Student: Which surface of the target does this binder cover? The target is a peptidyl-tRNA hydrolase from unclassified Dolichocephalovirinae, and the design is a 63-residue minibinder.

Target: MTDATAFEAAEHAADPEFTLYLLMRNDLASMNPGKACAQAHHAGTQVALKDWKTWSTKHQNWFGKWQQQADGFGTVLCMGVNERVMRRVLEVASKINVPHGVIHDPTYPLLDGDSFHLIPLDTCAYVFGPKALLAAATHALDLHP

Starting binder: QIYRDNTDETIEELVEKHTIGYKSPSSKRREKELNETFDKILWLEKEFPGMSPEDVALEVAKL

Folding the sequences together gives this model.
Amino acid sequence: MTDATAFEAAEHAADPEFTLYLLMRNDLASMNPGKACAQAHHAGTQVALKDWKTWSTKHQNWFGKWQQQADGFGTVLCMGVNERVMRRVLEVASKINVPHGVIHDPTYPLLDGDSFHLIPLDTCAYVFGPKALLAAATHALDLHP
Amino acid sequence: QIYRDNTDETIEELVEKHTIGYKSPSSKRREKELNETFDKILWLEKEFPGMSPEDVALEVAKL
């Protein structure tokens, strides 16, 4: 590490940028843009009304800082994943000890020919924290189309 | 709304029927990269058991 690099690292050790990553399934033929928007809303609602209250004090402090950045409009990035990638990202998130969770829709609508179904399905997930830490879990991902 | 009355398909079979295949090069690449990341994490935990999860995350992000 050069002296300039050490100085830059120390200078950026203040408050990091926090990001909520949504991991939206793009491997479901039935998941049109409207359904994806609804699932993203459910993810935000779950985090903001329920899941954050179960996190450690440290992670709750991250959440508070995230809410304050961008004038109260905390950064959210929606990434496209298949089910296997989604679960692998969650496994990495668990190992690096960052907030994460699954959005389970108990009545996901699916049309199969003429038959309409309301089925339980894990439709998306989230990981949350400092963007630099989340890179271990998110570096391979692309934005949802 | 009586879908279950006329099918032998499980929910899992129905979901799989409507799941887009994962054999695309980009999908395989993403899985491979995440598997490599996970393996690097396991290696760091074994070789450096005192390293915090946050330091592990930063170190893996460099590799």
């Amino acid at each position: 590490m050069t002296d300039a690099t050490a100085f830059e690292a120390a200078e950026h050790a203040a408050d990091p940028e926090f990001t909520l990553y949504l991991l939206m399934r793009n491997d479901l033929a039935s998941m049109n843009p409207g359904k994806a928007c609804a699932q993203a809303h459910h993810a935000g609602t779950q985090v903001a009304l329920k899941d954050w209250k179960t996190w450690s004090t440290k992670h709750q402090n991250w959440f508070g800082k995230w809410q304050q950045q961008a004038d109260g409009f905390g950064t959210v990035l929606c990434m496209g994943v298949n089910e296997r990638v989604m679960r692998r990202v969650l496994e990495v998130a668990s190992k690096i000890n960052v907030p994460h969770g699954v959005i389970h829709d108990p009545t996901y609508p699916l049309l199969d020919g003429d038959s309409f179904h309301l089925i339980p399905l894990d439709t998306c997930a989230y990981v949350f924290g400092p963007k630099a830490l989340l890179a271990a879990a998110t570096h391979a991902l692309d934005l949802h189309p | 709304q009586i879908y279950r009355d006329n099918t032998d398909e499980t929910i899992e079979e129905l979901v799989e029927k409507h799941t887009i295949g994962y054999k695309s090069p980009s999908s395989k690449r993403r899985e491979k990269e995440l598997n490599e990341t996970f393996d690097k994490i396991l290696w760091l935990e074994k070789e450096f058991p005192g390293m915090s999860p946050e330091d592990v995350a930063l170190e893996v992000a460099k590799l």

Tutor: It covers the target's strands around L110 to L121, the helical surface around R84 to I96 and A132 to A136, and neighboring loops. The structures are models, and every effect on binding is predicted from them rather than measured. Each step is compared with the parent, the best design so far.

Student: What do K17N and H18R do to the binder?

Tutor: Computed binding holds level, so the parent stays. N17 gives up the salt bridge to the target's D112 while R18 forms one, which may compensate.

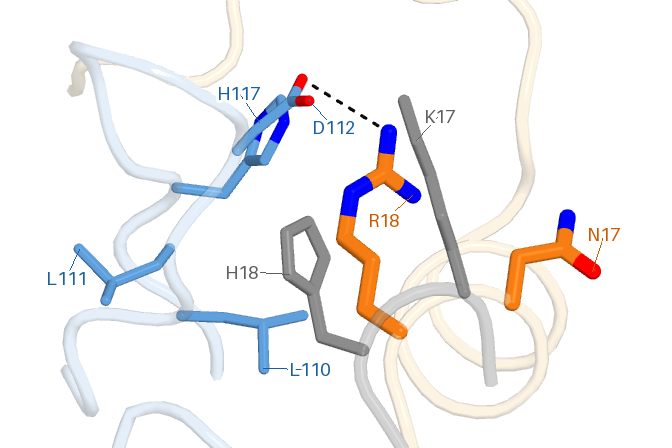
H18R and K17N near target L110, D112 and H117, with old side chains gray, new ones orange and target residues blue. Only one of the repeated predictions is pictured each time, with dashes for its possible hydrogen bonds; the text goes by what most predictions agree on, which may be fewer bonds.

Student: And L14N with R30Y?

Tutor: Computed binding goes down sharply. In the parent, L14 rests against the target's L110, D112 and H117, and R30 pairs with its D142. The variant cannot be placed reliably, so its contacts are unknown, and neither change can be singled out.

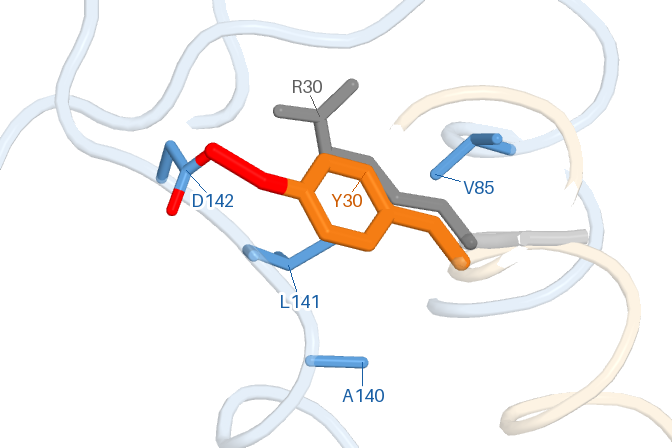
R30Y beside target V85, A140 and D142.

Student: What about L14F with Y22E?

Tutor: The calculation rates them about even with the parent, which stays. F14 keeps leucine's target neighbors and adds I119. E22 trades tyrosine's contacts with target N82 and R84 for a salt bridge to R84. The binder's Y3 and I11 lose contacts, perhaps offsetting any gain.

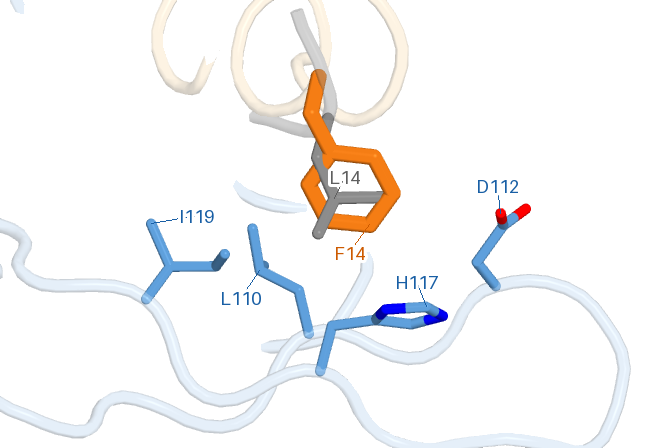
L14F among target L110, D112, H117 and I119.

Student: How does L14D fare alone?

Tutor: It is predicted to weaken binding. Aspartate hydrogen-bonds to the target's H117, but loses L110 and puts a negative charge beside D112. Repulsion and lost nonpolar contact probably outweigh the new bond.

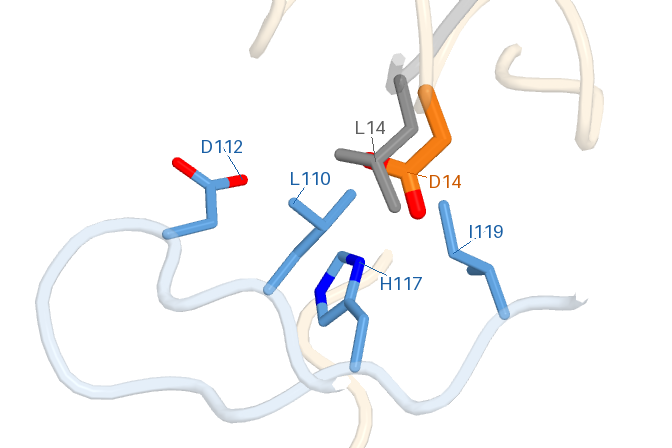
L14D with target L110, D112, H117 and I119.

Student: What happens with L34W, in the binder's second helix?

Tutor: The calculation strongly disfavors it. Leucine nestles against R88 and V89 on a target helix. Tryptophan may be too bulky there, though the models give no dependable arrangement to confirm that.

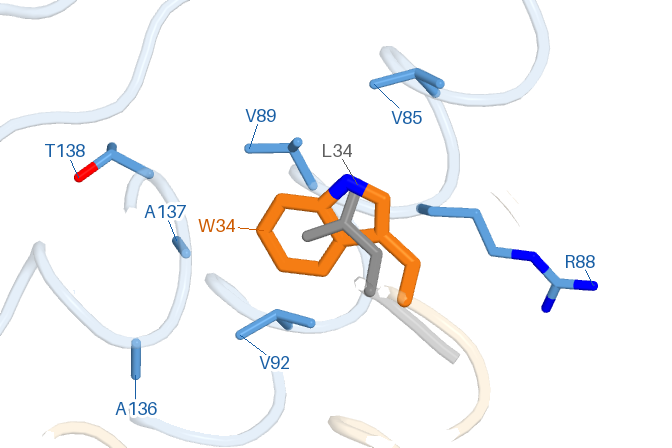
L34W near target V85, R88, V89 and V92.

Student: And next door, E33Y?

Tutor: Predicted binding is essentially unchanged, and the change is not kept. Either side chain lies against the target's A140. Elsewhere, binder R4 gains a hydrogen bond to target H117 while binder T37 loses one to H139, possibly an even trade.

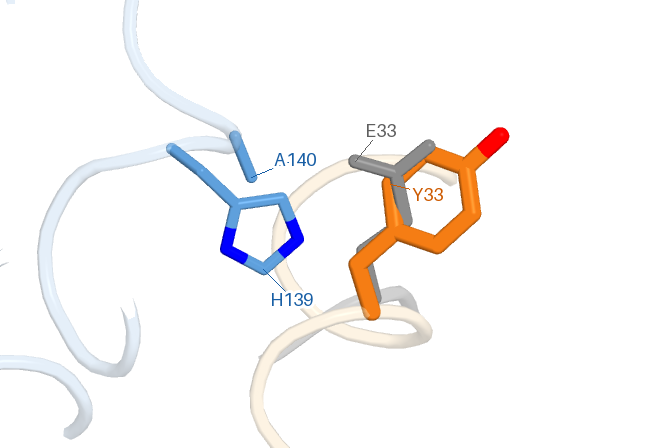
E33Y beside target H139 and A140.

Student: What about L14E, R30H and E45D together?

Tutor: Computed binding goes down. E14 brings like charge near the target's D112, which loses its salt bridge with binder K17. The shorter D45 hardly reaches target K95, glutamate's former partner. H30 replaces the salt bridge to target D142 with hydrogen bonding. Any of these could contribute.

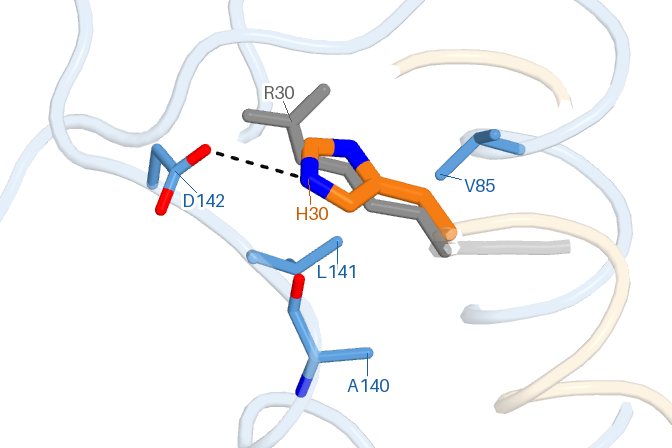
R30H with target V85, A140 and D142.

Student: What does A57G do in the third helix?

Tutor: It is predicted to strengthen binding, and this design becomes the parent. Alanine sits against the target's I96 and L133, which glycine only grazes, so the local contacts don't explain the gain. Removing the methyl may let the binder settle differently: its A61 now meets target A136, and its Y22 hydrogen-bonds to target N82 and R84.

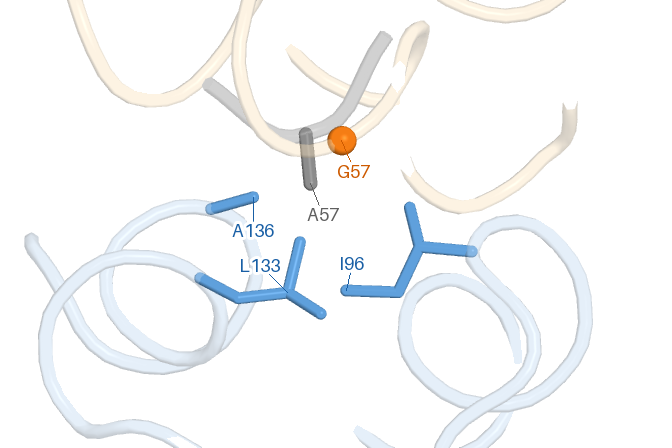
A57G facing target I96, L133 and A136.

Student: And V60W, a turn farther along?

Tutor: Computed binding goes down steeply. Valine touches the target's A136, and tryptophan adds A135 and H139, but binder Y22 loses its new hydrogen bonds. The large ring may shift the binder, so more local contact need not mean a better fit.

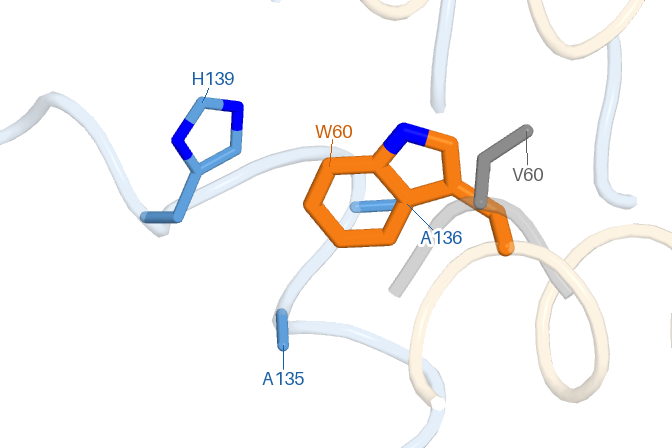
V60W near target A135, A136 and H139.

Student: How about Q1S with E45M?

Tutor: This pair is heavily disfavored by the calculation. Position 1 only brushes the target either way. M45 abandons the salt bridge with target K95 and leans on I96, while binder Y22 again loses its hydrogen bonds. The missing charge pair is a plausible cause, though this step doesn't isolate it.

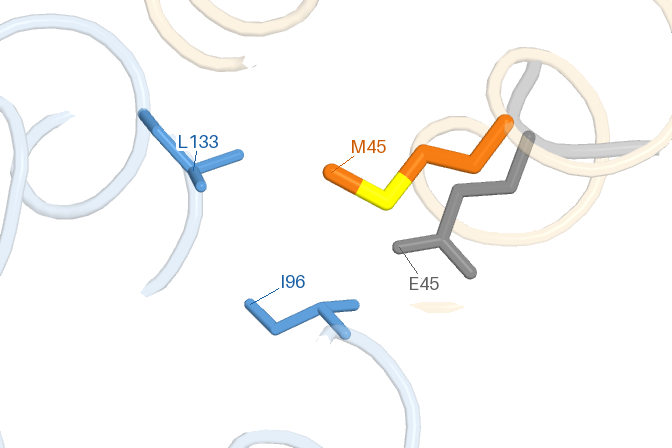
E45M near target I96 and L133, with the old binder overlaid on the new pose.

Student: What comes of V15I with E45P?

Tutor: They are predicted to weaken binding greatly. I15 keeps valine's contact with target L121 and adds I119, but P45 has no lasting target contact. Besides losing the K95 salt bridge, proline lacks the backbone NH that a helix uses for hydrogen bonding, so it may distort the second helix.

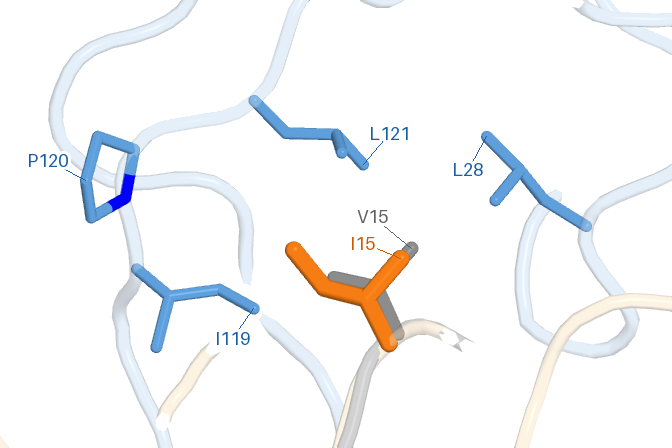
V15I beside target L28, I119, P120 and L121.

Student: And I2W with E31D?

Tutor: The calculation disfavors them. Residue 2 moves from the target's P120 to F116. D31 stays against target R84 and adds a salt bridge, yet binder Y22 loses its hydrogen bonds to N82 and R84. The added charge pair apparently doesn't cover the losses.

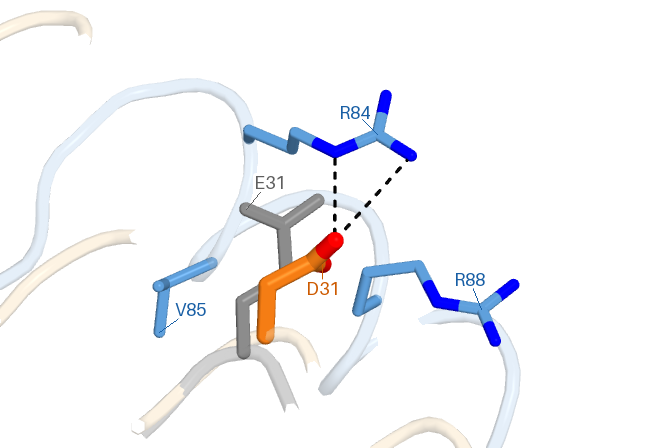
E31D with target R84, V85 and R88.

Student: What about V15L, R30M and G57K?

Tutor: With these, computed binding goes down. L15 adds contact with target I119, while M30 meets V85 but forfeits the D142 salt bridge. K57 hydrogen-bonds to the backbone of target I96, but brings positive charge near the target's K58. Binder P53, E54 and L58 all lose contacts, suggesting that lysine crowds the third helix away.

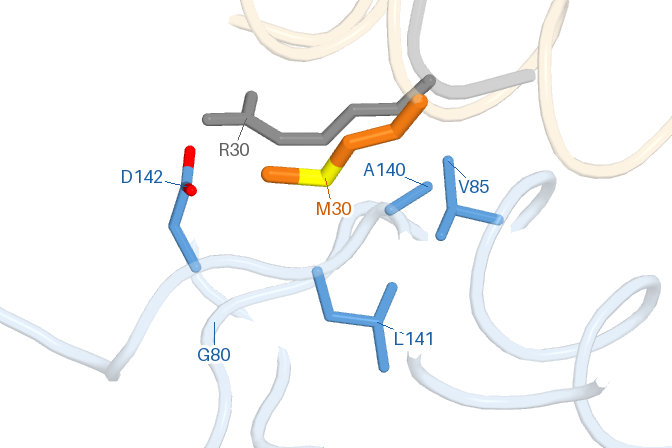
R30M near target V85, L141 and D142.

Student: How do R30Q and A61M fare?

Tutor: Computed binding goes up, and both are carried forward. Q30 lies against the target's V85 and hydrogen-bonds to D142 and the A140 backbone, while binder R29 takes over the D142 salt bridge. Flexible M61 keeps alanine's contacts with target A135 and A136 and extends to H139. Either change, or both, may be responsible.

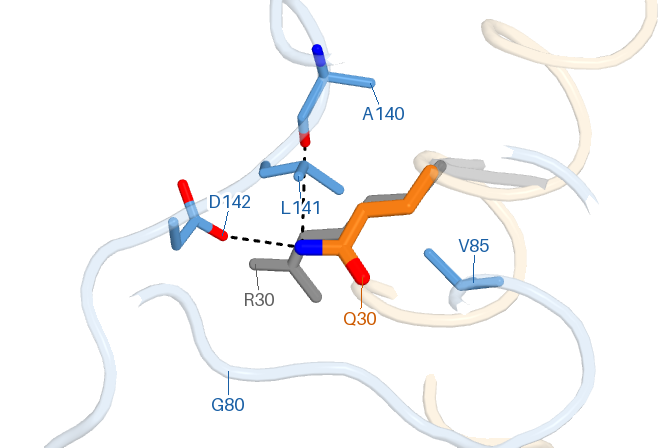
R30Q beside target V85, A140 and D142.

Student: And the loop changes D5G, T19S and Y22N?

Tutor: The calculation favors them, making this the parent. N22 hydrogen-bonds to the target's N82, which tyrosine rested against, and the two amides are natural partners. However, G5 loses aspartate's hydrogen bonds to target F116, and S19 withdraws from target D27. The contacts explain this shared gain poorly.

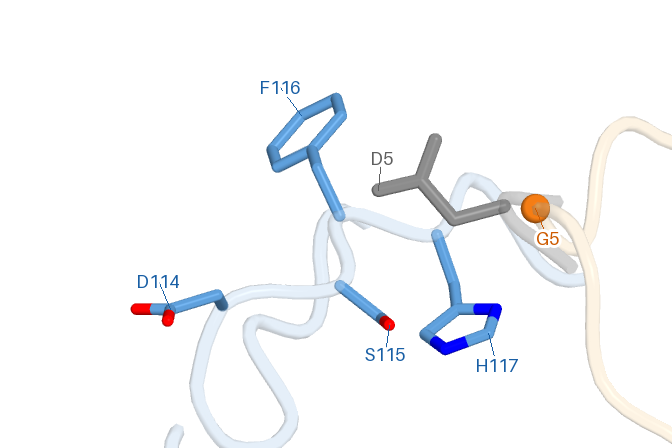
D5G near target S115, F116 and H117.

Student: What does L14F do alongside I41M?

Tutor: The pair is predicted to weaken binding, so the parent stays. F14 adds target L110 and I119, and M41 keeps isoleucine's neighbors, V92 and K95. But binder I2 loses target P120, and binder I11 loses I119. Phenylalanine may displace its neighbors, though it was tolerated alongside Y22E, so methionine or the different parent could matter too.

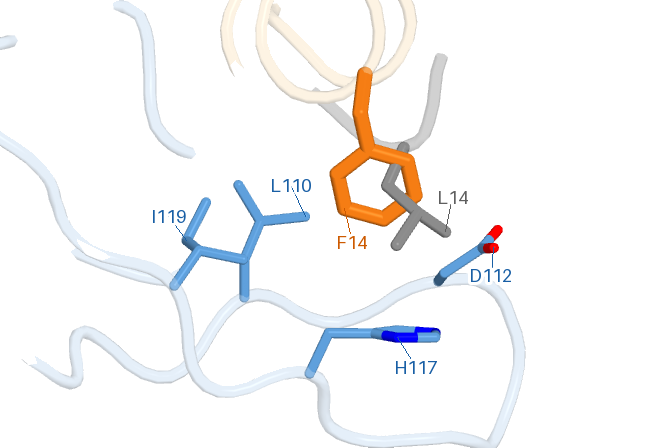
L14F among target L110, D112, H117 and I119, with the old binder overlaid on the new pose.

Student: Which design comes out best overall?

Tutor: The one carrying D5G, T19S, Y22N, R30Q, A57G and A61M. Its computed binding is far above the start's, and its interface is modelled with confidence.

Final binder: QIYRGNTDETIEELVEKHSIGNKSPSSKRQEKELNETFDKILWLEKEFPGMSPEDVGLEVMKL

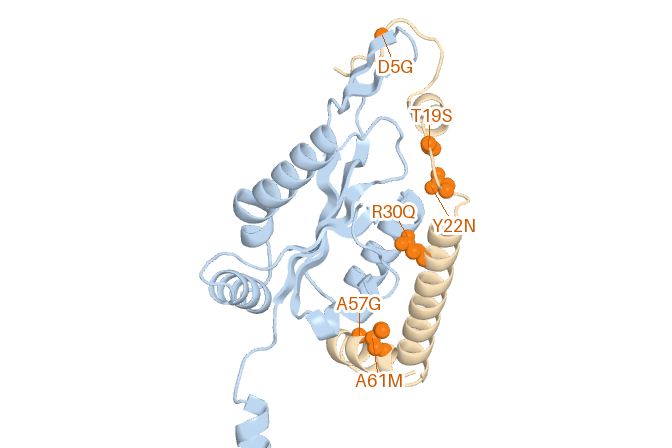
The final complex, with the target pale blue, the binder pale orange and side chains that differ from the start as orange spheres.

Student: So what does this target want from a binder?

Tutor: The predictions favor a nonpolar face of moderate bulk against its helices. Binder L34, F38 and I41 cover the target's stretch from R88 to K95, while L58 and M61 cover L133, A135 and A136. Glycine is favored over alanine at binder position 57. Along the target's strands, the binder uses hydrophobic I11 and L14.

Polar partners surround these patches. Binder K17 and H18 meet target D112, while binder R29 and Q30 meet target D142. The acidic binder residues E31, E45 and E54 pair with target R84, K95 and K58, respectively, and binder N22 hydrogen-bonds to target N82. Many of these roles rest on modelled contacts or grouped changes alone.

The predictions argue against an acid at binder position 14 and tryptophan at 34 or 60. Less certainly, since other changes came with them, they also disfavor lysine at 57 and replacing E45.